The target is the cell division protein SepF from Fusobacterium: MDCEIAFFKPERFEECLKYVGYLKENKYVHINLADVEENTKKRIMDFLSGAMFIQEGKIIYLGENIICTVPKNGKYFLEYENKLSKKDYPGSYDEEEEIIPIFRK

The starting design is a 78-residue minibinder: DEEEEEEEEEEEEEEREARRRLIKRYIKNTASFLLKQGGASPDKIMKAMSKAIKAIENGKIEEGLTIIFDLGMEVLNQ

This is the structural model for those sequences.
């Protein structure tokens, strides 16, 4: 499957090991962490953070339990907005605020 | 004090609206992508998108994201 995005809801840390292949293929991997306990969630986040550091990508938080890995050179709105004030910045960020083009087909 | 408090509330409301706008855009783009995959009926996808967007507009961010997430798993994993 040559889809640019994937969605996973792990119940155990070991399930995240298979995500590495998706990360290496520069896919956006969405992960819902609602079914793991907090200690496992921290392990998963540490694992993904290390993997994304090597891949030169990023992790964004879409919600409390839902994250998305962003490949190198991928666009992301939520991290940008978290880092900058949107007040008194008319116009120029609208083009940079476009939703990451996830679709290939 | 009252003027300062009013300005802080206005800034917080702008941030909430901006976040809702970005998440709704994400939901719409994701639904559009899933429509092209053919793993679920267009009616099911559009209904899920509308439900997710309505949840976001009511301030239920996690609920809205979960709706689109579950759809994504259904379409792409099954």
């Amino acid at each position: 499957m040559d889809c640019e995005i994937a969605f996973f809801k792990p119940e155990r840390f070991e399930e995240c090991l298979k995500y590495v292949g998706y990360l290496k293929e520069n896919k956006y991997v969405h992960i819902n962490l609602a079914d793991v306990e907090e200690n496992t969630k921290k392990r998963i986040m540490d694992f993904l953070s290390g993997a994304m550091f090597i891949q030169e990508g990023k992790i964004i938080y879409l919600g409390e339990n839902i994250i998305c890995t962003v490949p190198k050179n991928g666009k992301y709105f939520l991290e940008y907005e978290n880092k900058l004030s949107k007040k008194d910045y008319p116009g120029s960020y609208d083009e940079e605020e476009e939703i990451i083009p996830i679709f290939r087909k | 004090d009252e003027e300062e408090e009013e300005e802080e509330e206005e800034e917080e409301e702008e941030e909430r609206e901006a976040r809702r706008r970005l998440i709704k855009r994400y939901i719409k783009n994701t639904a559009s992508f899933l429509l092209k995959q053919g793993g679920a009926s267009p009616d099911k996808i559009m209904k899920a998108m509308s439900k997710a967007i309505k949840a976001i507009e009511n301030g239920k961010i996690e609920e809205g994201l979960t709706i689109i997430f579950d759809l994504g798993m259904e379409v792409l994993n099954q």

The binder's first and third helices lie against target strands carrying Ile5, Phe7, His30 and Ile66, and against the target loop from Leu62 to Asn65. All structures and binding outcomes here are computed rather than measured. Each mutant is made from the current lead, the best design so far, and compared with it.

## Mutant 1

What happens on changing binder phenylalanine 69 to histidine? The ranking hardly moves, and the starting design stays. In a shifted pose, this third-helix ring still meets target Phe7, His30, Ile31 and Asn32. It gains a hydrogen bond to the target's Phe8 backbone but leaves its Ile66, perhaps an even trade.

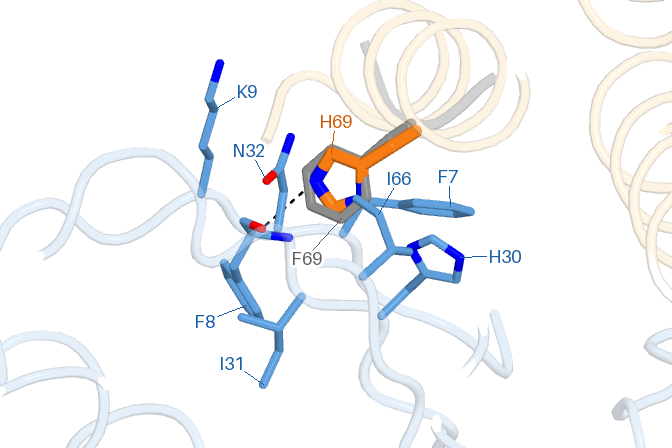
Phenylalanine 69 to histidine, with the old side chain gray, the new one orange and target residues, including Phe7, Phe8 and His30, blue. Throughout, dashed lines are the polar contacts of just the one model drawn; a bond that most other predictions lack is treated as absent in the text.

## Mutant 2

How does tyrosine 26 to asparagine fare in the first helix? It ranks far worse and is dropped. Tyrosine hydrogen-bonds to target His30 and rests against target Leu62. The mutant has no reliable pose, so losing that support is only a possible explanation.

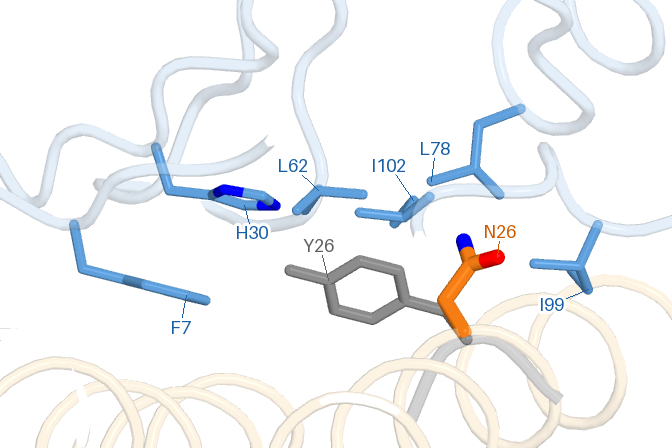
Tyrosine 26 to asparagine, overlaid on the earlier pose near target His30 and Leu62.

## Mutant 3

What about leucine 22 to methionine with phenylalanine 33 to glutamine? Predicted binding is about the same, and neither is kept. Met22 trades target Leu78 for Ile60, Leu62, Phe77 and Tyr80, while Gln33 keeps target Ile5 and adds Tyr76. The third helix loses a hydrogen bond to target Asn65, possibly offsetting these first-helix gains.

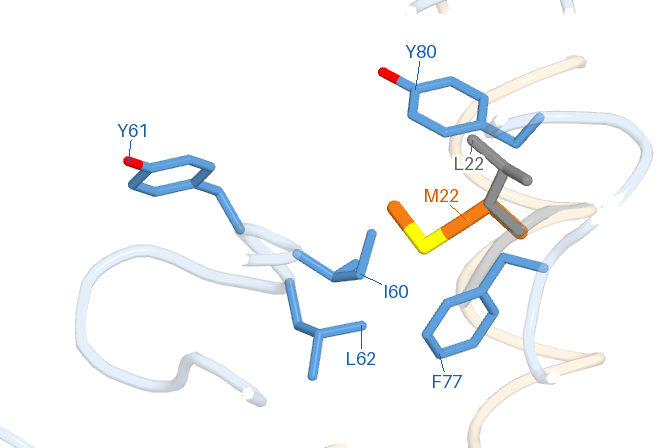
Leucine 22 to methionine, near target Ile60, Leu62, Phe77 and Tyr80.

## Mutant 4

What if asparagine 29 to methionine accompanies phenylalanine 69 to histidine? The pair ranks better and becomes the current lead. His69 again bonds to the target's Phe8 backbone. Since it made little difference alone, the gain appears to need Met29. That residue touches target Ile99 as asparagine did, and may better suit such a nonpolar partner.

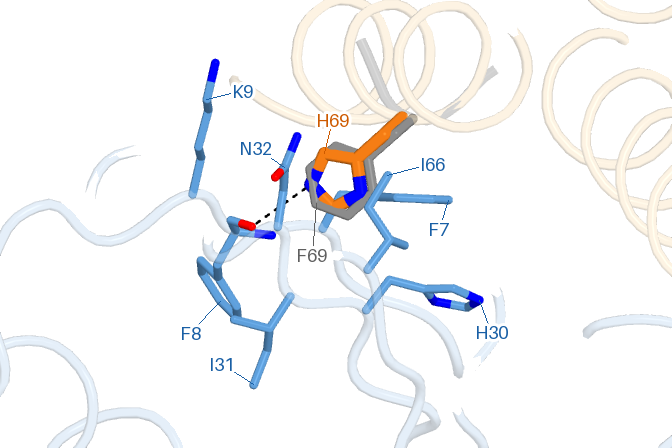
Phenylalanine 69 to histidine, beside target Phe7, Phe8 and Asn32.

## Mutant 5

Does glutamate 15 to leucine matter? The modelled interface is about as good as before, so the current lead stays. Neither side chain makes lasting contact with the target from this early part of the first helix.

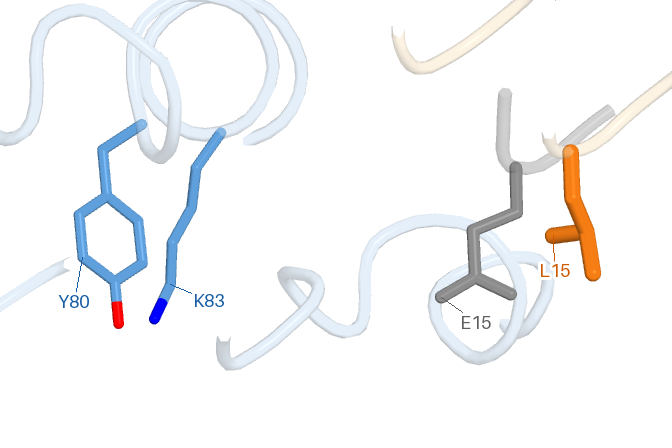
Glutamate 15 to leucine, with target Tyr80 and Lys83.

## Mutant 6

What does methionine 73 to arginine do in the third helix? It ranks about level and is set aside. Arginine keeps the contacts with target Phe7, Phe8 and Lys9, plausibly through its long hydrocarbon stem, but brings a positive charge near that lysine.

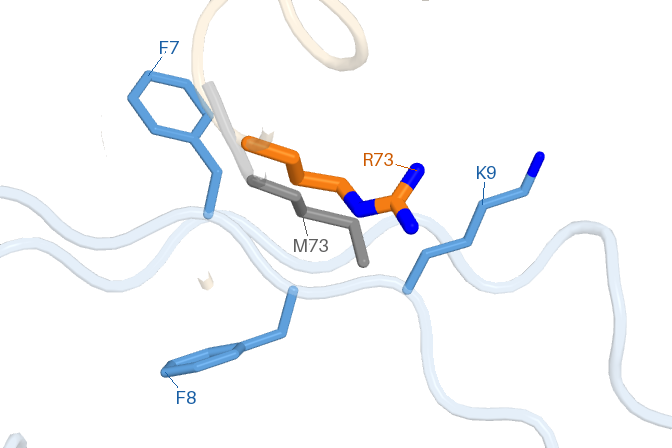
Methionine 73 to arginine, beside target Phe7, Phe8 and Lys9.

## Mutant 7

How do glutamate 14 to serine, glutamate 15 to threonine, leucine 22 to phenylalanine and tyrosine 26 to leucine fare together? They are predicted to weaken binding greatly and are discarded. Positions 14 and 15 stay off the target, while Phe22 moves from target Leu78 to Ile60, Leu62, Tyr76 and Phe77. Leu26 still touches target His30 but cannot hydrogen-bond to it, one possible cost among several.

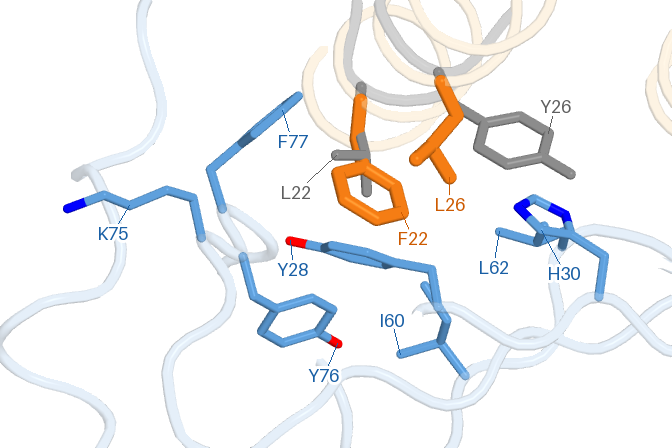
Leucine 22 to phenylalanine and tyrosine 26 to leucine, near target His30, Leu62 and Phe77.

## Mutant 8

What follows from glutamate 15 to methionine, tyrosine 26 to tryptophan, phenylalanine 33 to asparagine and glutamine 78 to serine? The modelled interface deteriorates, and the current lead stands. Trp26 keeps the bond to target His30 and adds Phe77, but Asn33 loses target Phe103 and binder Leu22 loses target Leu78. Met15 only grazes the target, and the terminal Ser78 stays free. No single mutation can be blamed.

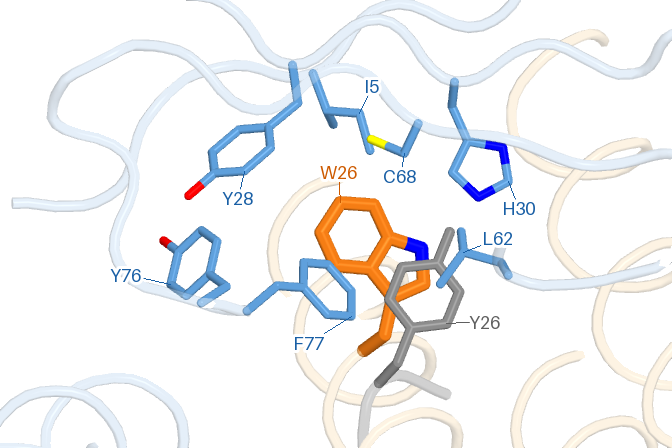
Tyrosine 26 to tryptophan, near target His30, Leu62 and Phe77.

## Mutant 9

What comes of glutamate 14 to valine? Predicted binding is essentially unchanged, and glutamate stays. Neither residue holds a target contact, which probably explains the indifference.

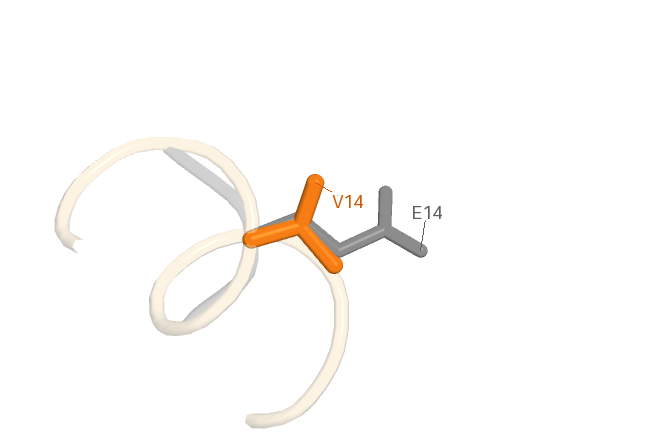
Glutamate 14 to valine, with no target residue near enough to draw.

## Mutant 10

How does the complex respond to arginine 19 to glutamine plus threonine 30 to valine? The pair is predicted to destabilize it sharply and is dropped. Val30 touches target Phe7 as threonine did. Gln19 gives up arginine's hydrogen bond to the target's Leu62 backbone and meets its Ile102 and Phe103 instead. That lost bond is a plausible cause, though not tested alone.

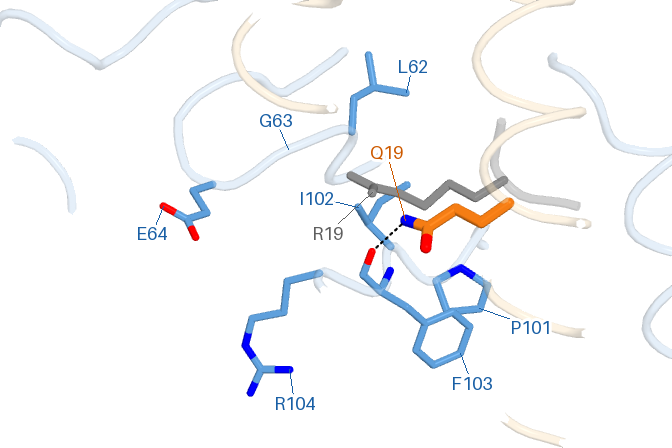
Arginine 19 to glutamine, with target Leu62, Ile102 and Phe103.

## Mutant 11

What does tyrosine 26 to asparagine do in the current lead? It is predicted to strengthen binding and is carried forward. Asn26 keeps the hydrogen bond to target His30 and the contact with Leu62, while a shifted pose brings binder Met29 and Phe33 onto target Tyr28. The same mutation ranked far worse in the starting design, so its value evidently depends on binder Met29, His69 or both.

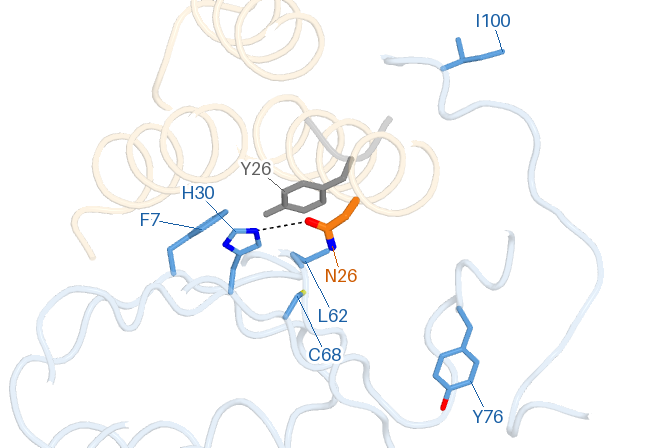
Tyrosine 26 to asparagine, near target Phe7, His30 and Leu62.

## Mutant 12

What about leucine 22 to methionine, threonine 30 to histidine, threonine 66 to isoleucine and leucine 71 to valine? The modelled interface improves, and all four enter the current lead. Met22 lies against target Leu78 and Glu79, and binder His30 exchanges target Phe7 for Ile5, His30 and Cys68. In the third helix, position 66 still only brushes the target and 71 stays clear.

As the pose shifts, binder Arg19 gains a salt bridge to target Glu79, and Asn26 bonds to the target's Phe77 backbone instead of its His30. The credit cannot be divided among the mutations.

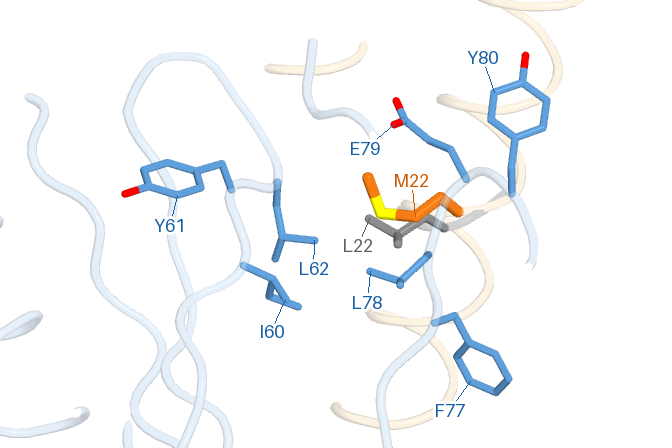
Leucine 22 to methionine, near target Phe77, Leu78 and Glu79.

## Mutant 13

Where do histidine 30 to methionine, lysine 36 to alanine, glutamine 37 to valine and glycine 72 to leucine leave the design? It ranks far worse and is discarded. With no dependable pose, only the old contacts offer clues. Valine cannot make Gln37's side-chain bond to the target's Ile5 backbone, and leucine may crowd target Phe7. Binder His30's strand contacts and Lys36's contact with target Met1 are also at risk.

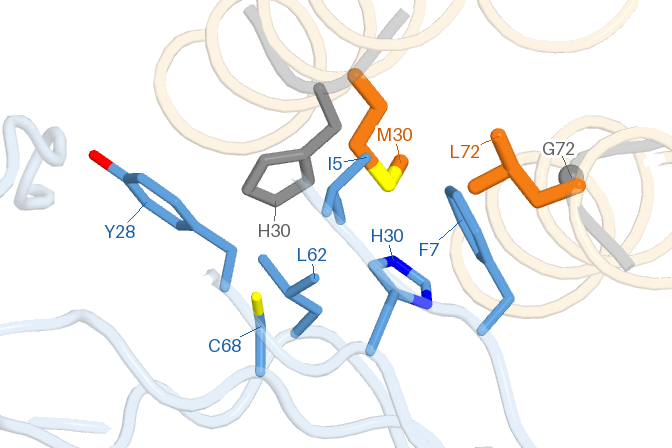
Histidine 30 to methionine and glycine 72 to leucine, overlaid on the earlier pose near target Ile5, Phe7 and His30.

## Mutant 14

What is the effect of arginine 19 to lysine, serine 32 to asparagine, leucine 65 to methionine and methionine 73 to arginine? The set is predicted to diminish binding greatly and is dropped. Though still positive, Lys19 loses the salt bridge to target Glu79 and the bonds to the target's Tyr61 and Leu62 backbone, suggesting that arginine's branched tip matters. Met65 loses target Ile66, Asn32 makes no lasting contact, and Arg73 again sits near target Lys9.

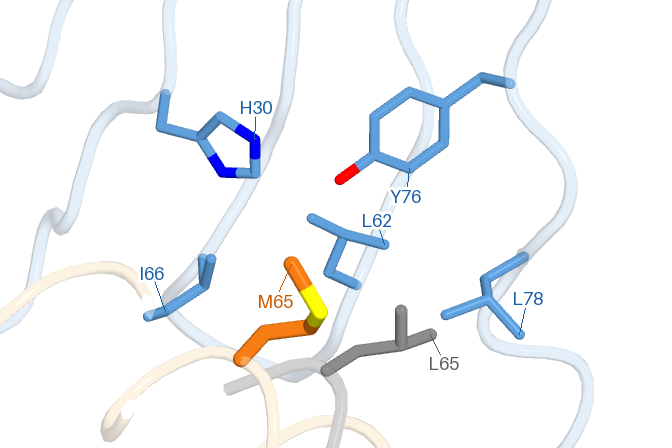
Leucine 65 to methionine, near target Leu62 and Ile66.

## Mutant 15

How do glutamate 15 to tyrosine, arginine 21 to serine, arginine 25 to tyrosine and leucine 65 to isoleucine perform? The modelled interface deteriorates severely, and none is kept. Ile65 preserves leucine's partners, but the new first-helix residues all miss the target, whereas Arg25 lay against target Phe77. Binder Arg19 also loses its salt bridge, so this stretch of helix may have loosened.

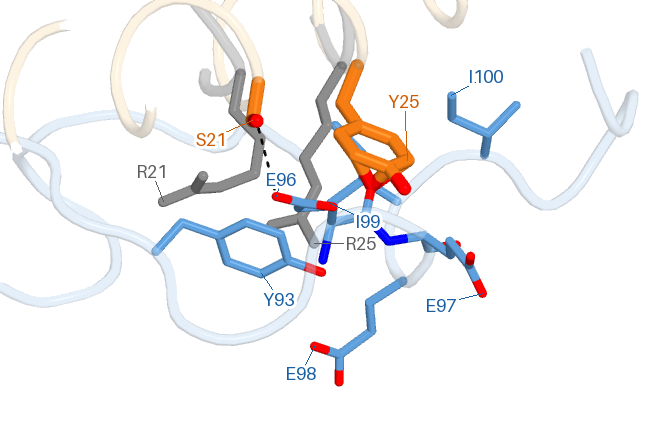
Arginine 25 to tyrosine and arginine 21 to serine, with target Tyr93 and Glu96 through Ile100.

## Mutant 16

What if asparagine 26 to tryptophan is paired with methionine 29 to glutamate? Predicted binding weakens greatly, so the current lead stays. Trp26 bonds to target His30 instead of the Phe77 backbone, and Glu29 leaves target Tyr28, Lys75 and Phe77 for Pro101. Added bulk, a charge facing an aromatic patch, or both could be responsible.

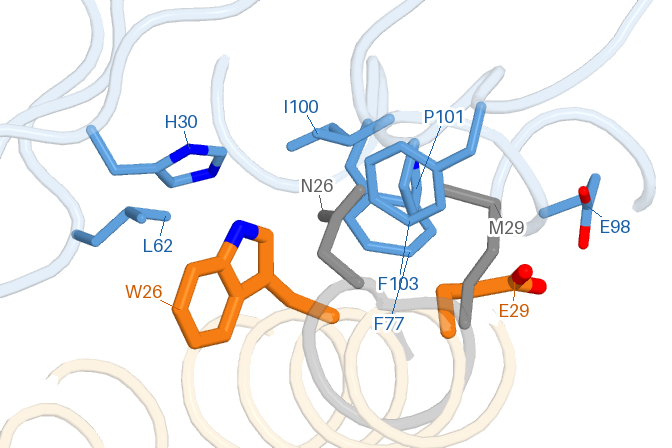
Asparagine 26 to tryptophan and methionine 29 to glutamate, with target His30, Phe77 and Pro101.

## Mutant 17

What results from glutamate 15 to leucine, arginine 20 to lysine, glutamine 37 to leucine and histidine 69 to phenylalanine? The mutant ranks far worse and is set aside, with no trustworthy pose. Positions 15 and 20 had little or no target contact. Gln37 and His69, however, bonded to the target backbone at Ile5 and Phe8, which the nonpolar replacements cannot do, a likely contributor.

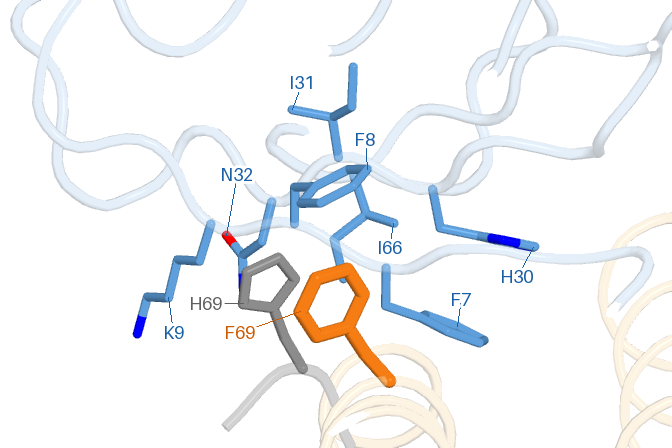
Histidine 69 to phenylalanine, with target Phe7, Phe8 and His30.

## Mutant 18

And changing asparagine 26 to tyrosine, the starting residue? This is predicted to destabilize the complex greatly, so asparagine stays. Tyrosine still touches target Leu62 and Phe77 but loses Ile60 and the Phe77 backbone bond, while binder Gln37 loses its bond to target Ile5. The large ring seems no longer to suit the remodelled interface.

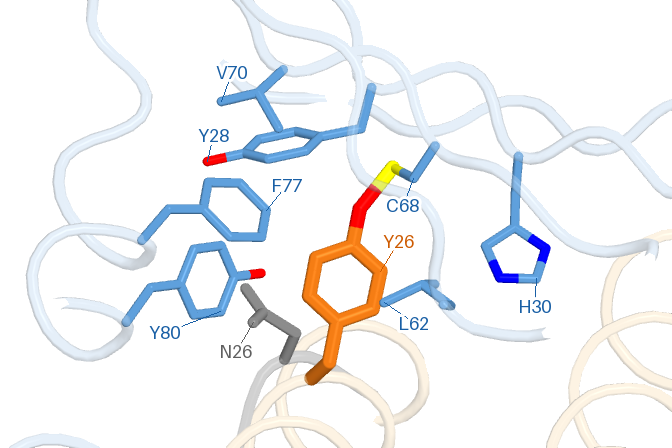
Asparagine 26 to tyrosine, near target His30, Leu62 and Phe77.

## Mutant 19

What do phenylalanine 33 to isoleucine and isoleucine 66 to valine bring? The ranking is about the same, and neither is adopted. Ile33 keeps target Ile5 and Tyr28 while swapping Cys3 for Glu4, and Val66 remains at the fringe. Smaller nonpolar residues appear adequate here.

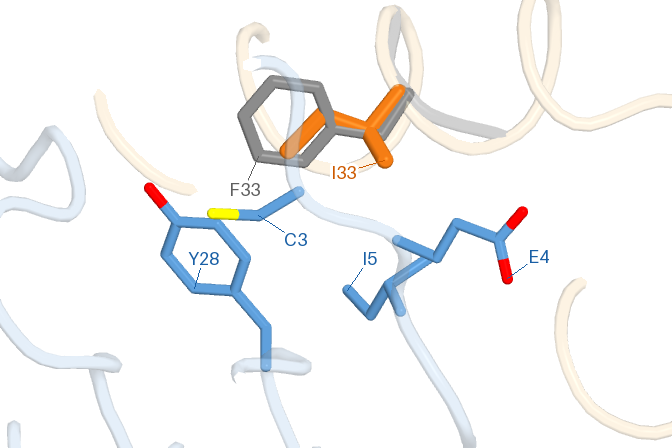
Phenylalanine 33 to isoleucine, beside target Cys3, Glu4, Ile5 and Tyr28.

## What the predictions favor

The best design is mutant 12, which ranks far better than the start: DEEEEEEEEEEEEEEREARRRMIKRNIKMHASFLLKQGGASPDKIMKAMSKAIKAIENGKIEEGLIIIHDVGMEVLNQ

It carries Met22, Asn26, Met29, His30, Ile66, His69 and Val71.

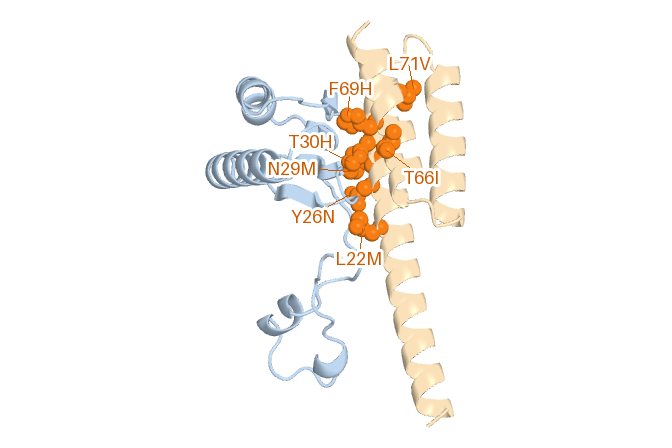
The final complex, with the target pale blue, the binder pale orange and side chains that differ from the start as orange spheres.

The predictions favor a binder that combines nonpolar packing with hydrogen bonds to the target's backbone. Binder Arg19 reaches that backbone at Tyr61 and Leu62, Asn26 at Phe77, Gln37 at Ile5, Glu62 at Glu64 and Asn65, and His69 at Phe8. Arg19 also pairs with target Glu79.

Around these polar anchors, the favored design places methionine at 22 against target Leu78, methionine at 29 against target Tyr28 and Phe77, histidine at 30 on the strands, and leucine at 65 against target Leu62. Binder positions 14, 15, 33, 66 and 73 tolerate some variety.

The predictions argue against replacing Arg19, even with lysine, removing hydrogen-bonding groups at 37 and 69, or adding charge at 29 or bulk at 72, though all these warnings come from combined mutations. The clearest single-site evidence is at 26: tyrosine is favored in the starting design and asparagine in the final one, so a side chain has to be judged together with the rest of its interface.